The starting design was a 116-residue nanobody modelled against a cell division inhibitor from Thalassotalea, possibly just one domain of that protein. It sat with its CDR loops across a hydrophobic patch formed largely by the target's strands.

Target sequence: MNNLTTVSTTAKRPIHWLNVKSIQEVSQASLQYVDICKRHALDKKWVLLVNPEGEAIAALNDLPHLDKSKILKVNTTKTPVSFDNIKSALCKGNCSAVVLCNPCLKQQEIAELQKYARLGKTECVVLTNNKTIH

Starting nanobody: QVQLQESGGGLVQAGGSLRLSCVASGRISSSNTMVWFRQAPGKERKFVAAIYLSRTLYAESVKGRFTISRDNAKNTVHLQMNSLKPEDTAVYYCHSYAILGPDDYWGKGTQVTVSS

This is the structural model for those sequences.
Amino acid sequence: MNNLTTVSTTAKRPIHWLNVKSIQEVSQASLQYVDICKRHALDKKWVLLVNPEGEAIAALNDLPHLDKSKILKVNTTKTPVSFDNIKSALCKGNCSAVVLCNPCLKQQEIAELQKYARLGKTECVVLTNNKTIH
Amino acid sequence: QVQLQESGGGLVQAGGSLRLSCVASGRISSSNTMVWFRQAPGKERKFVAAIYLSRTLYAESVKGRFTISRDNAKNTVHLQMNSLKPEDTAVYYCHSYAILGPDDYWGKGTQVTVSS
């Protein structure tokens, strides 16, 4: 495969619609939630957090300048979130960001999320405790 | 099959008010997002306001003038439109969707015309 497309020779800031992060500790997840919410604070769209760990998200409650009214938390621990529902959330354009916490998805499905995130102009962030991130 | 029906549109002078209603023919989950969109002739459909549980979002052009509200007991969402301007002229559509689920329902729209 072509591994020298142009990325290493051009210092541009590409638009990354899919961001996959390896998170080993609650404090690392909390920092990601805070960063994501601040990055999207001015958008008139939802910021969706799917199955966030309760301890990690508690840090958002302590930030008095963050508009919490646009931050939606959805827990689906009884039934894993399907790839089709994630695609729909990304494509509809109703969210500025969707954060997936340890989603039950194959690596091929995770890689495909970039296409749908781009189509909906919705940043997709995957937080996983799996160190085999590509 | 849930169907959405908008009402309350019509002709109003600039500075006036209208209240739109959207009624569902069946039960809609209280966790669905309810949204108003509008589409002016020859233009793309644009977001107006959304409500999810008790949380609301507004397009910048309507903030402070429009208020979205929801009555789950009556399967109804409302859009109170005050201080109307000619640029508010559009067909207003009601939309209900599950943020993580299959629900995706649209109304047929109601015309709002604001004359100067």
């Amino acid at each position: 495969m072509n591994n020298l497309t142009t990325v290493s020779t051009t210092a541009k800031r590409p638009i990354h619609w899919l961001n996959v992060k390896s998170i080993q500790e609650v404090s690392q997840a909390s920092l990601q939630y805070v960063d994501i919410c601040k990055r999207h604070a001015l958008d008139k769209k939802w910021v969706l957090l799917v199955n966030p760990e309760g301890e990690a998200i508690a840090a958002l409650n302590d930030l008095p300048h963050l508009d919490k009214s646009k931050i939606l938390k959805v827990n689906t621990t009884k039934t894993p979130v399907s790839f089709d529902n994630i695609k729909s959330a990304l494509c509809k354009g109703n969210c500025s960001a969707v954060v997936l916490c340890n989603p039950c998805l194959k690596q091929q499905e995770i890689a495909e999320l970039q296409k749908y995130a781009r189509l909906g102009k919705t940043e997709c962030v995957v937080l996983t405790n799996n160190k085999t991130i590509h | 099959q849930v169907q959405l029906q908008e009402s309350g549109g019509g002709l109003v002078q600039a500075g006036g008010s209208l209240r739109l209603s959207c009624v569902a023919s069946g039960r809609i989950s209280s966790s669905n997002t309810m949204v108003w969109f509008r589409q002016a002739p020859g233009k793309e459909r644009k977001f107006v306001a959304a409500i999810y549980l008790s949380r609301t979002l507004y397009a910048e052009s309507v903030k402070g003038r429009f208020t979205i509200s929801r009555d789950n007991a009556k399967n109804t969402v409302h859009l109170q439109m005050n201080s109307l301007k000619p640029e508010d002229t559009a067909v207003y559509y009601c939309h209900s969707y599950a943020i993580l689920g299959p629900d995706d329902y649209w109304g047929k729209g109601t015309q709002v015309t604001v004359s100067s």

Numbering runs sequentially along each chain and follows no antibody scheme. The binder's T33, Y52, R55 and L57 gathered around target W46, while I99 and L100 in CDR3 covered target L48, V50, L72, V74 and V81. Every structure and binding effect described here is a computational prediction, and none was measured. Each trial was built on the incumbent, meaning the best design up to that point.

Trial 1 was L57M in CDR2, where the leucine lay against target K45, W46 and K70. The predicted consequence for complex formation was a gain, and this became the incumbent. Methionine kept those neighbors and also reached target K44, although binder R55 and A98 lost contacts. A longer, unbranched side chain probably fitted more easily between the tryptophan and the lysine stems.

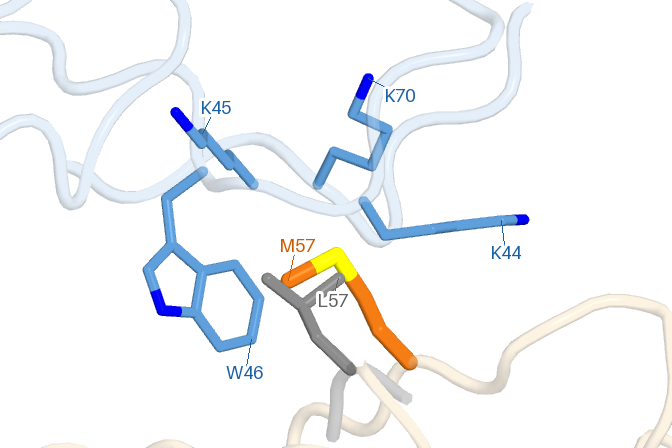
L57M beside target K44, K45, W46 and K70, with the old side chain gray, the new one orange and target residues blue. These views use one predicted model apiece and draw its polar contacts as dashes; some don't hold up in repeat predictions, and the text doesn't count them.

Trial 2 was P102D in CDR3, replacing a proline that only grazed target K92. It seemed to leave predicted affinity about where it was, so the incumbent stayed. The aspartate brushed target S88 and K92 without forming a salt bridge, which suggests the position was too peripheral for the charge to help.

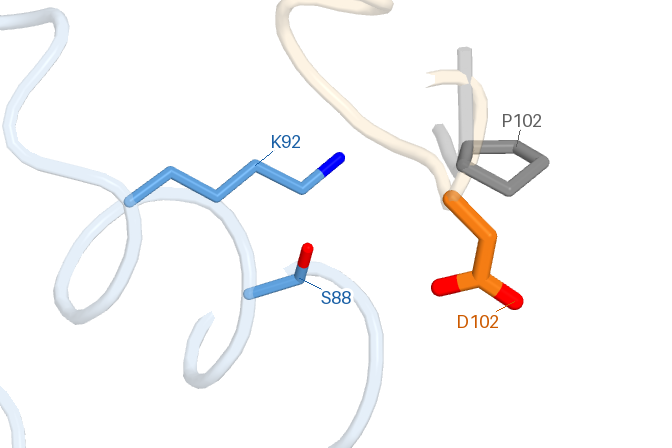
P102D with target S88 and K92.

Trial 3 was M57F, at the methionine resting against target K44, K45, W46 and K70. Edited this way, the binder was expected to bind much less strongly, and the mutation was dropped. The model could not place the variant reliably. A rigid ring may not fit a spot that accepted leucine and methionine.

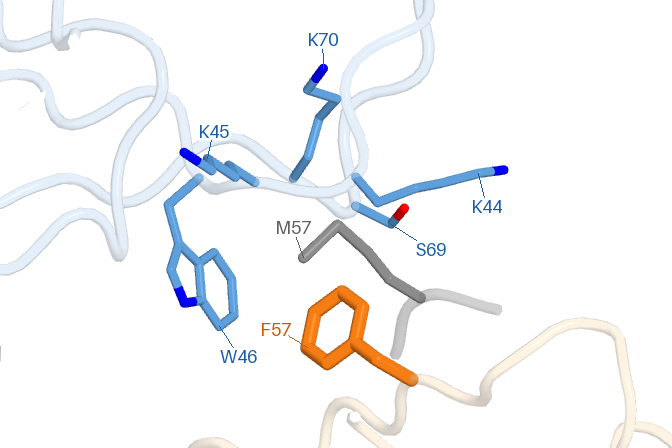
M57F with target K44, K45, W46, S69 and K70.

Trial 4 was Y97F in CDR3. The tyrosine hydrogen-bonded to target W46 and to the backbone of target N94, and also leaned on N94. Applied to the incumbent, the mutation strongly disfavored binding in the prediction and was rejected. Again no dependable binding mode emerged. Removing the hydroxyl presumably cost a polar anchor that nothing in this version of the loop replaced.

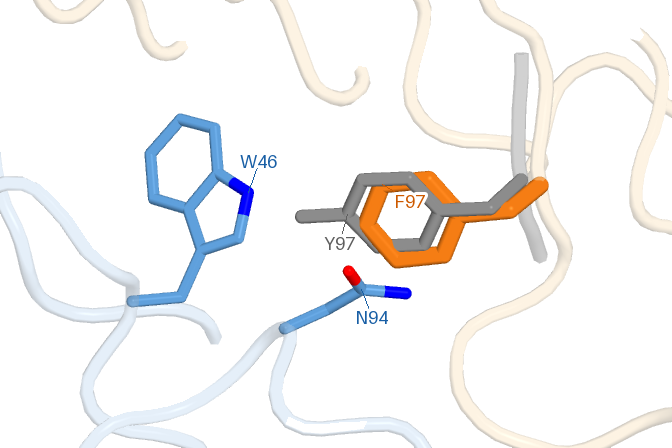
Y97F with target W46 and N94.

Trial 5 combined Y97F with I99P. The tyrosine had those same ties to target W46 and N94, and the isoleucine touched target L48 and L72. The computed consequence was a large gain, and the pair entered the incumbent. F97 lay against target W46, L72 and N94, while P99 kept the isoleucine's partners and added target V74. Binder F47 and A50 also met W46 as binder Y52 and R55 left it.

Since Y97F alone had done so badly, its effect evidently depended on position 99. Proline restricts the backbone and may have shaped CDR3 so that a plain aromatic ring could settle in. I99P was not tested alone, so the gain belongs to the pair.

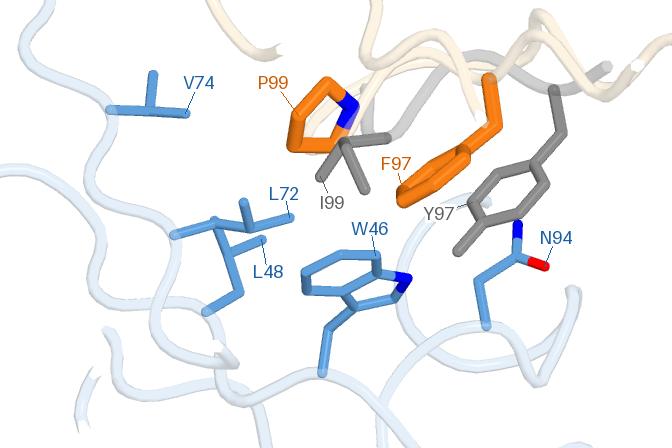
I99P and Y97F with target W46, L48, L72, V74 and N94.

Trial 6 paired L100M with G101M in CDR3. The leucine contacted target V50, V74, V81 and N85, and the glycine skimmed target N85, S88 and A89. The pair appeared to leave modelled affinity far lower and was discarded. M100 traded V74 and V81 for target I86 and A89, and both methionines made backbone hydrogen bonds to that helix. Binder P99 lost target L72 and V74, so the loop seems to have been drawn off the strands.

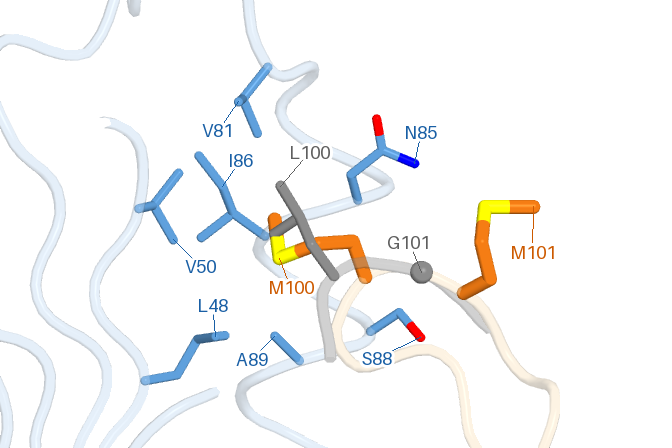
L100M and G101M with target L48, V50, V81, N85, I86, S88 and A89.

Trial 7 was V35K, at a CDR1 valine in slight contact with target W46. With this mutation the binder was predicted to bind far less strongly, and it was not kept. The lysine only brushed target W46 and N94, while binder F47 and F97 both lost W46, and F97 lost target L72 too. A long, charged side chain likely disturbed this hydrophobic cluster.

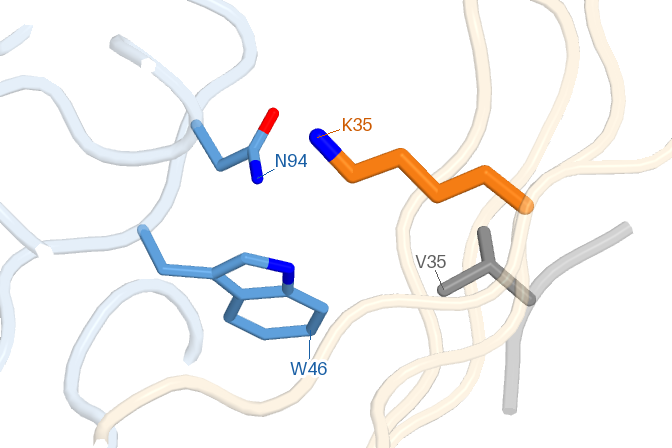
V35K with target W46 and N94.

Trial 8 was G101A, at the glycine skimming target N85, S88 and A89. On the incumbent, it heavily disfavored computed binding and was set aside. The alanine made only glancing contact with target S88 and K92, and binder L100 lost target N85. That one methyl group cost so much suggests the loop needed glycine's backbone freedom or its close approach to the helix.

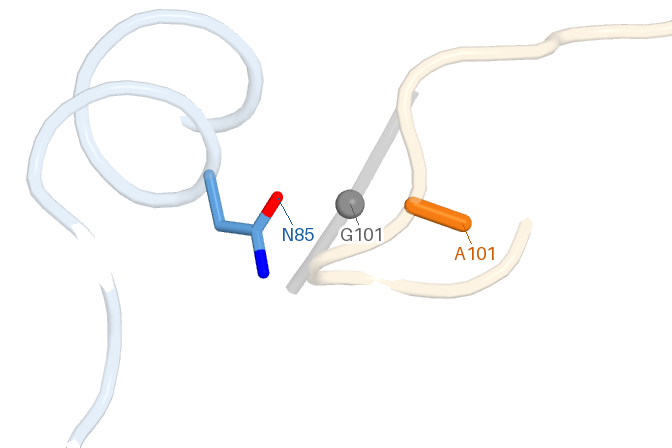
G101A with target N85.

Trial 9 joined A50T in CDR2 with L100K. The alanine touched target W46, and the leucine sat among target V50, V74, V81 and N85. The predicted result was a large loss, so the incumbent stood. No trustworthy placement was found. Lysine would put a charge among valines and threonine might crowd the tryptophan, but the two effects could not be separated.

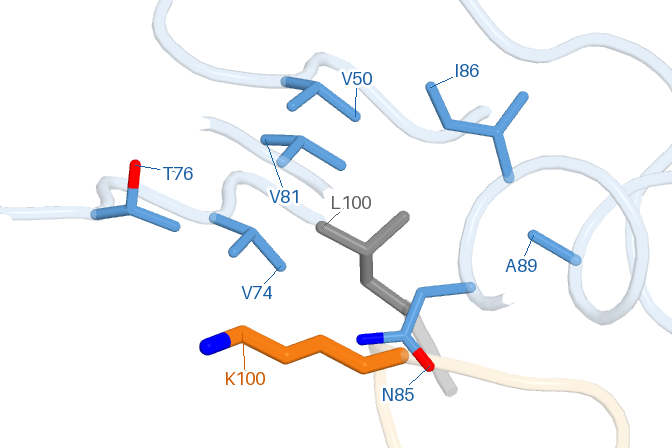
L100K, laid onto the earlier design's pose, with target V50, V74, T76, V81, N85, I86 and A89.

Trial 10 made R55N in CDR2 along with F97Y. The arginine hydrogen-bonded to the backbone of target I71, and the phenylalanine contacted target W46, L72 and N94. Together they seemed to leave predicted affinity much lower, and neither was kept. N55 had no lasting hold on the target, perhaps being too short. Y97 regained its hydrogen bond to W46 but gave up L72, so either mutation could have been responsible.

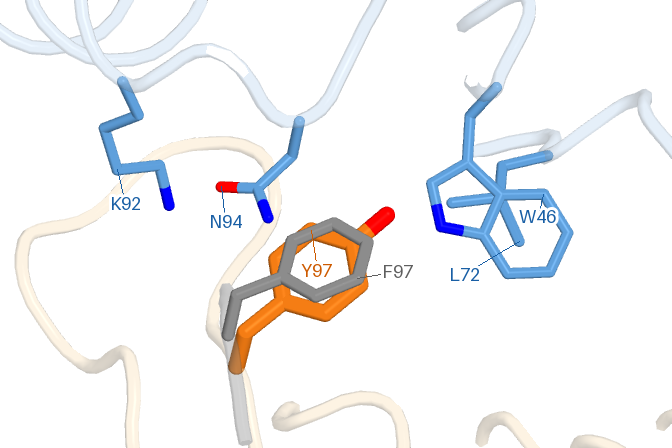
F97Y with target W46, L72, K92 and N94.

Trial 11 combined Y52F in CDR2 with F97Y. Y52 touched target L72 and hydrogen-bonded to the backbone of target K73, and F97 sat as before. So edited, the binder was expected to bind much more weakly, and the incumbent remained. F52 touched target W46 and L72 but lacked the backbone bond. Y97 again bonded to W46 and lost L72, and binder P99 lost target V74. Both hydroxyl changes may have contributed.

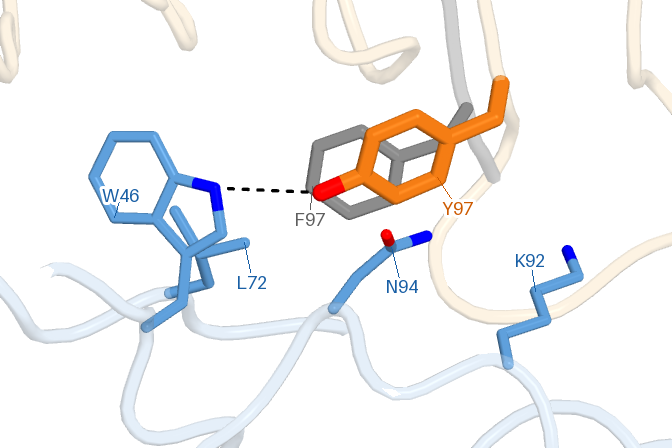
F97Y with target W46, L72, K92 and N94.

Trial 12 paired R55E with H95Y in CDR3. The arginine was bonded to the backbone of target I71, and the histidine just reached target N94. Applied to the incumbent, the pair sharply disfavored modelled binding and was rejected. Yet E55 formed a salt bridge with target K73, and Y95 hydrogen-bonded to N94. Those additions may not have repaid the loss of the backbone bond and of binder A50's contact with target W46, though the contacts hardly explain so large a drop.

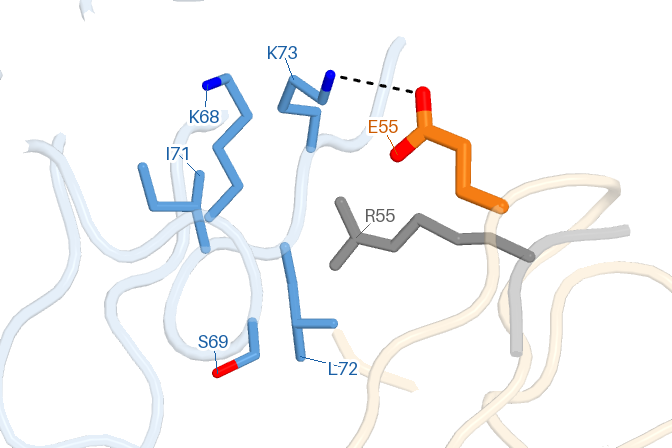
R55E with target K68, S69, I71, L72 and K73.

Trial 13 brought together T33I in CDR1 and D104E in CDR3. The threonine lightly touched target W46 and L72, and the aspartate lay against target K92. The computed consequence was a gain, and both mutations joined the incumbent. I33 made firm contact with W46 and L72, while E104 hydrogen-bonded to target N94. Extra hydrophobic bulk at the center and longer polar reach at the edge are both plausible reasons, but neither was isolated.

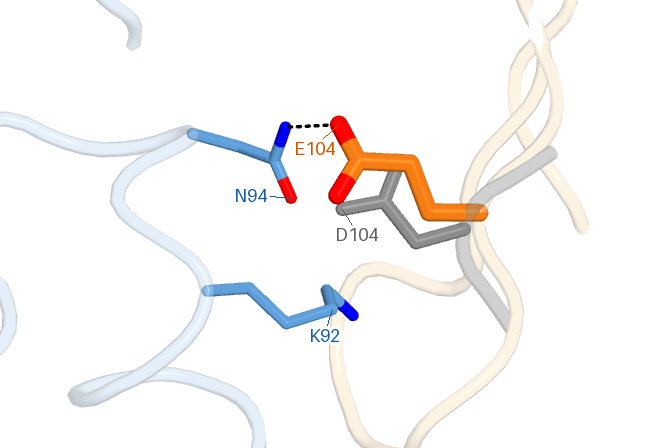
D104E with target K92 and N94.

Trial 14 was R55F with D103Q in CDR3. The arginine now hydrogen-bonded to the backbones of target K68 and I71, and the aspartate grazed target K92. The pair appeared to leave predicted affinity far lower and was dropped. Neither new residue kept a consistent contact with the target. Phenylalanine cannot donate arginine's hydrogen bonds, and removing a negative charge near K92 may also have hurt.

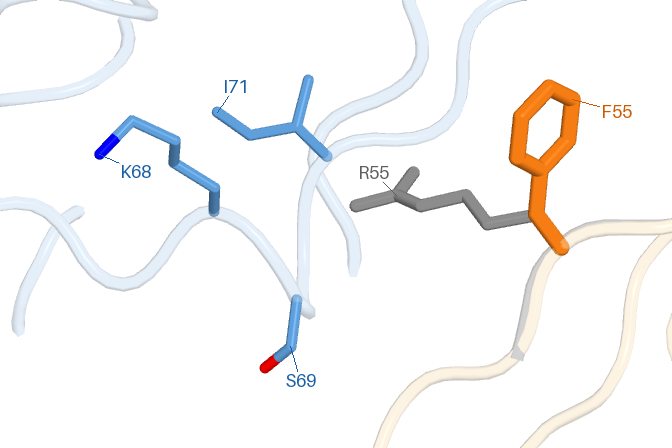
R55F with target K68, S69 and I71.

Trial 15 combined L100M with G101D. The leucine contacted target L48, V50, V74, V81 and N85, and the glycine's backbone hydrogen-bonded to target K92. With these mutations the binder was predicted to bind much less strongly, so the incumbent held. M100 lost L48 and V81 and picked up target I86, while D101 made backbone bonds to target S88 and K92. Binder F47 and F97 came off target W46. As in trial 6, extra bonds to the helix apparently came at the expense of hydrophobic contact.

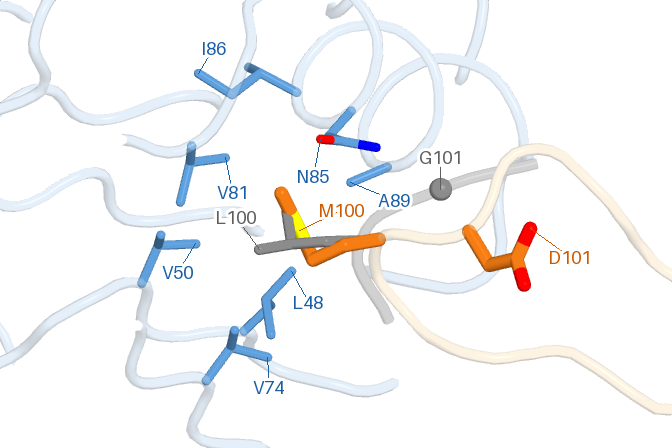
L100M and G101D with target L48, V50, V74, V81, N85, I86 and A89.

Trial 16 paired M57R with F97Y. The methionine by now lay against target W46, S69 and L72, and the phenylalanine against target W46, L72 and N94. On the incumbent, the pair strongly disfavored computed binding and was not kept. R57 bonded to the backbone of target K44 and touched target W46, S69 and K70, but lost L72. Y97 retained only N94, and binder E104 lost its bond there. Weaker coverage of L72 and a positive charge among lysines could both have mattered.

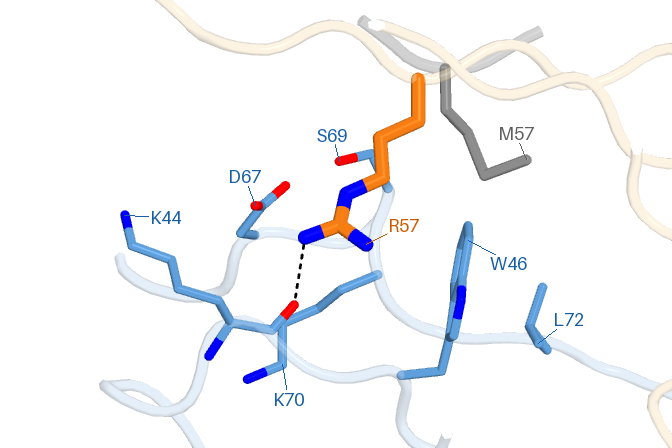
M57R with target K44, W46, D67, S69, K70 and L72.

The best design overall was the one from trial 13, carrying T33I, L57M, Y97F, I99P and D104E. It was predicted to bind far better than the start, with a confidently modelled interface.

Final nanobody: QVQLQESGGGLVQAGGSLRLSCVASGRISSSNIMVWFRQAPGKERKFVAAIYLSRTMYAESVKGRFTISRDNAKNTVHLQMNSLKPEDTAVYYCHSFAPLGPDEYWGKGTQVTVSS

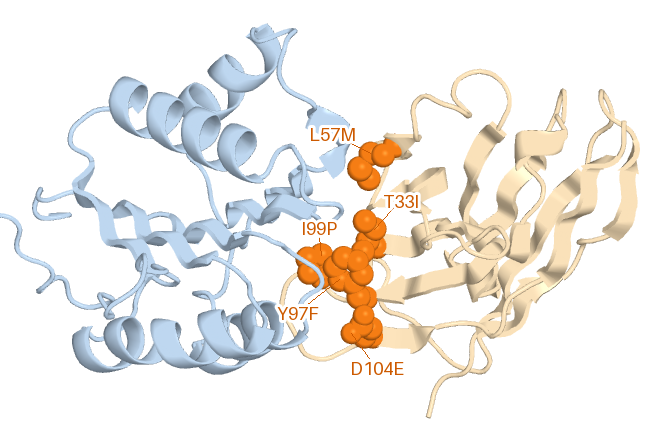
The whole final complex, with the target pale blue, the binder pale orange and the side chains that differ from the start as orange spheres.

For this target, the predictions favored a close hydrophobic fit around W46 and L72, supplied by binder I33, V35, F47, A50, M57 and F97. Position 57 did best with flexible methionine, and phenylalanine at 97 paid off only alongside proline at 99. Binder P99 and L100 covered the adjoining patch of target L48, V50, V74 and V81, with glycine preferred at 101. Around the edge, the favored design had Y52 and R55 bonding to the backbone of target K73, K68 and I71, and binder A98 and G101 making backbone bonds to target K92. Binder E104 reached target N94, and framework E44 paired with target K44.

The clearest things to avoid, each tested singly, were lysine at 35, phenylalanine at 57 and even alanine at 101. Replacing Y52, R55 or L100, or restoring tyrosine at 97 once P99 was present, also fared badly, though always alongside another mutation. In these predictions, a new hydrogen bond or salt bridge did not rescue a design that loosened the hydrophobic center.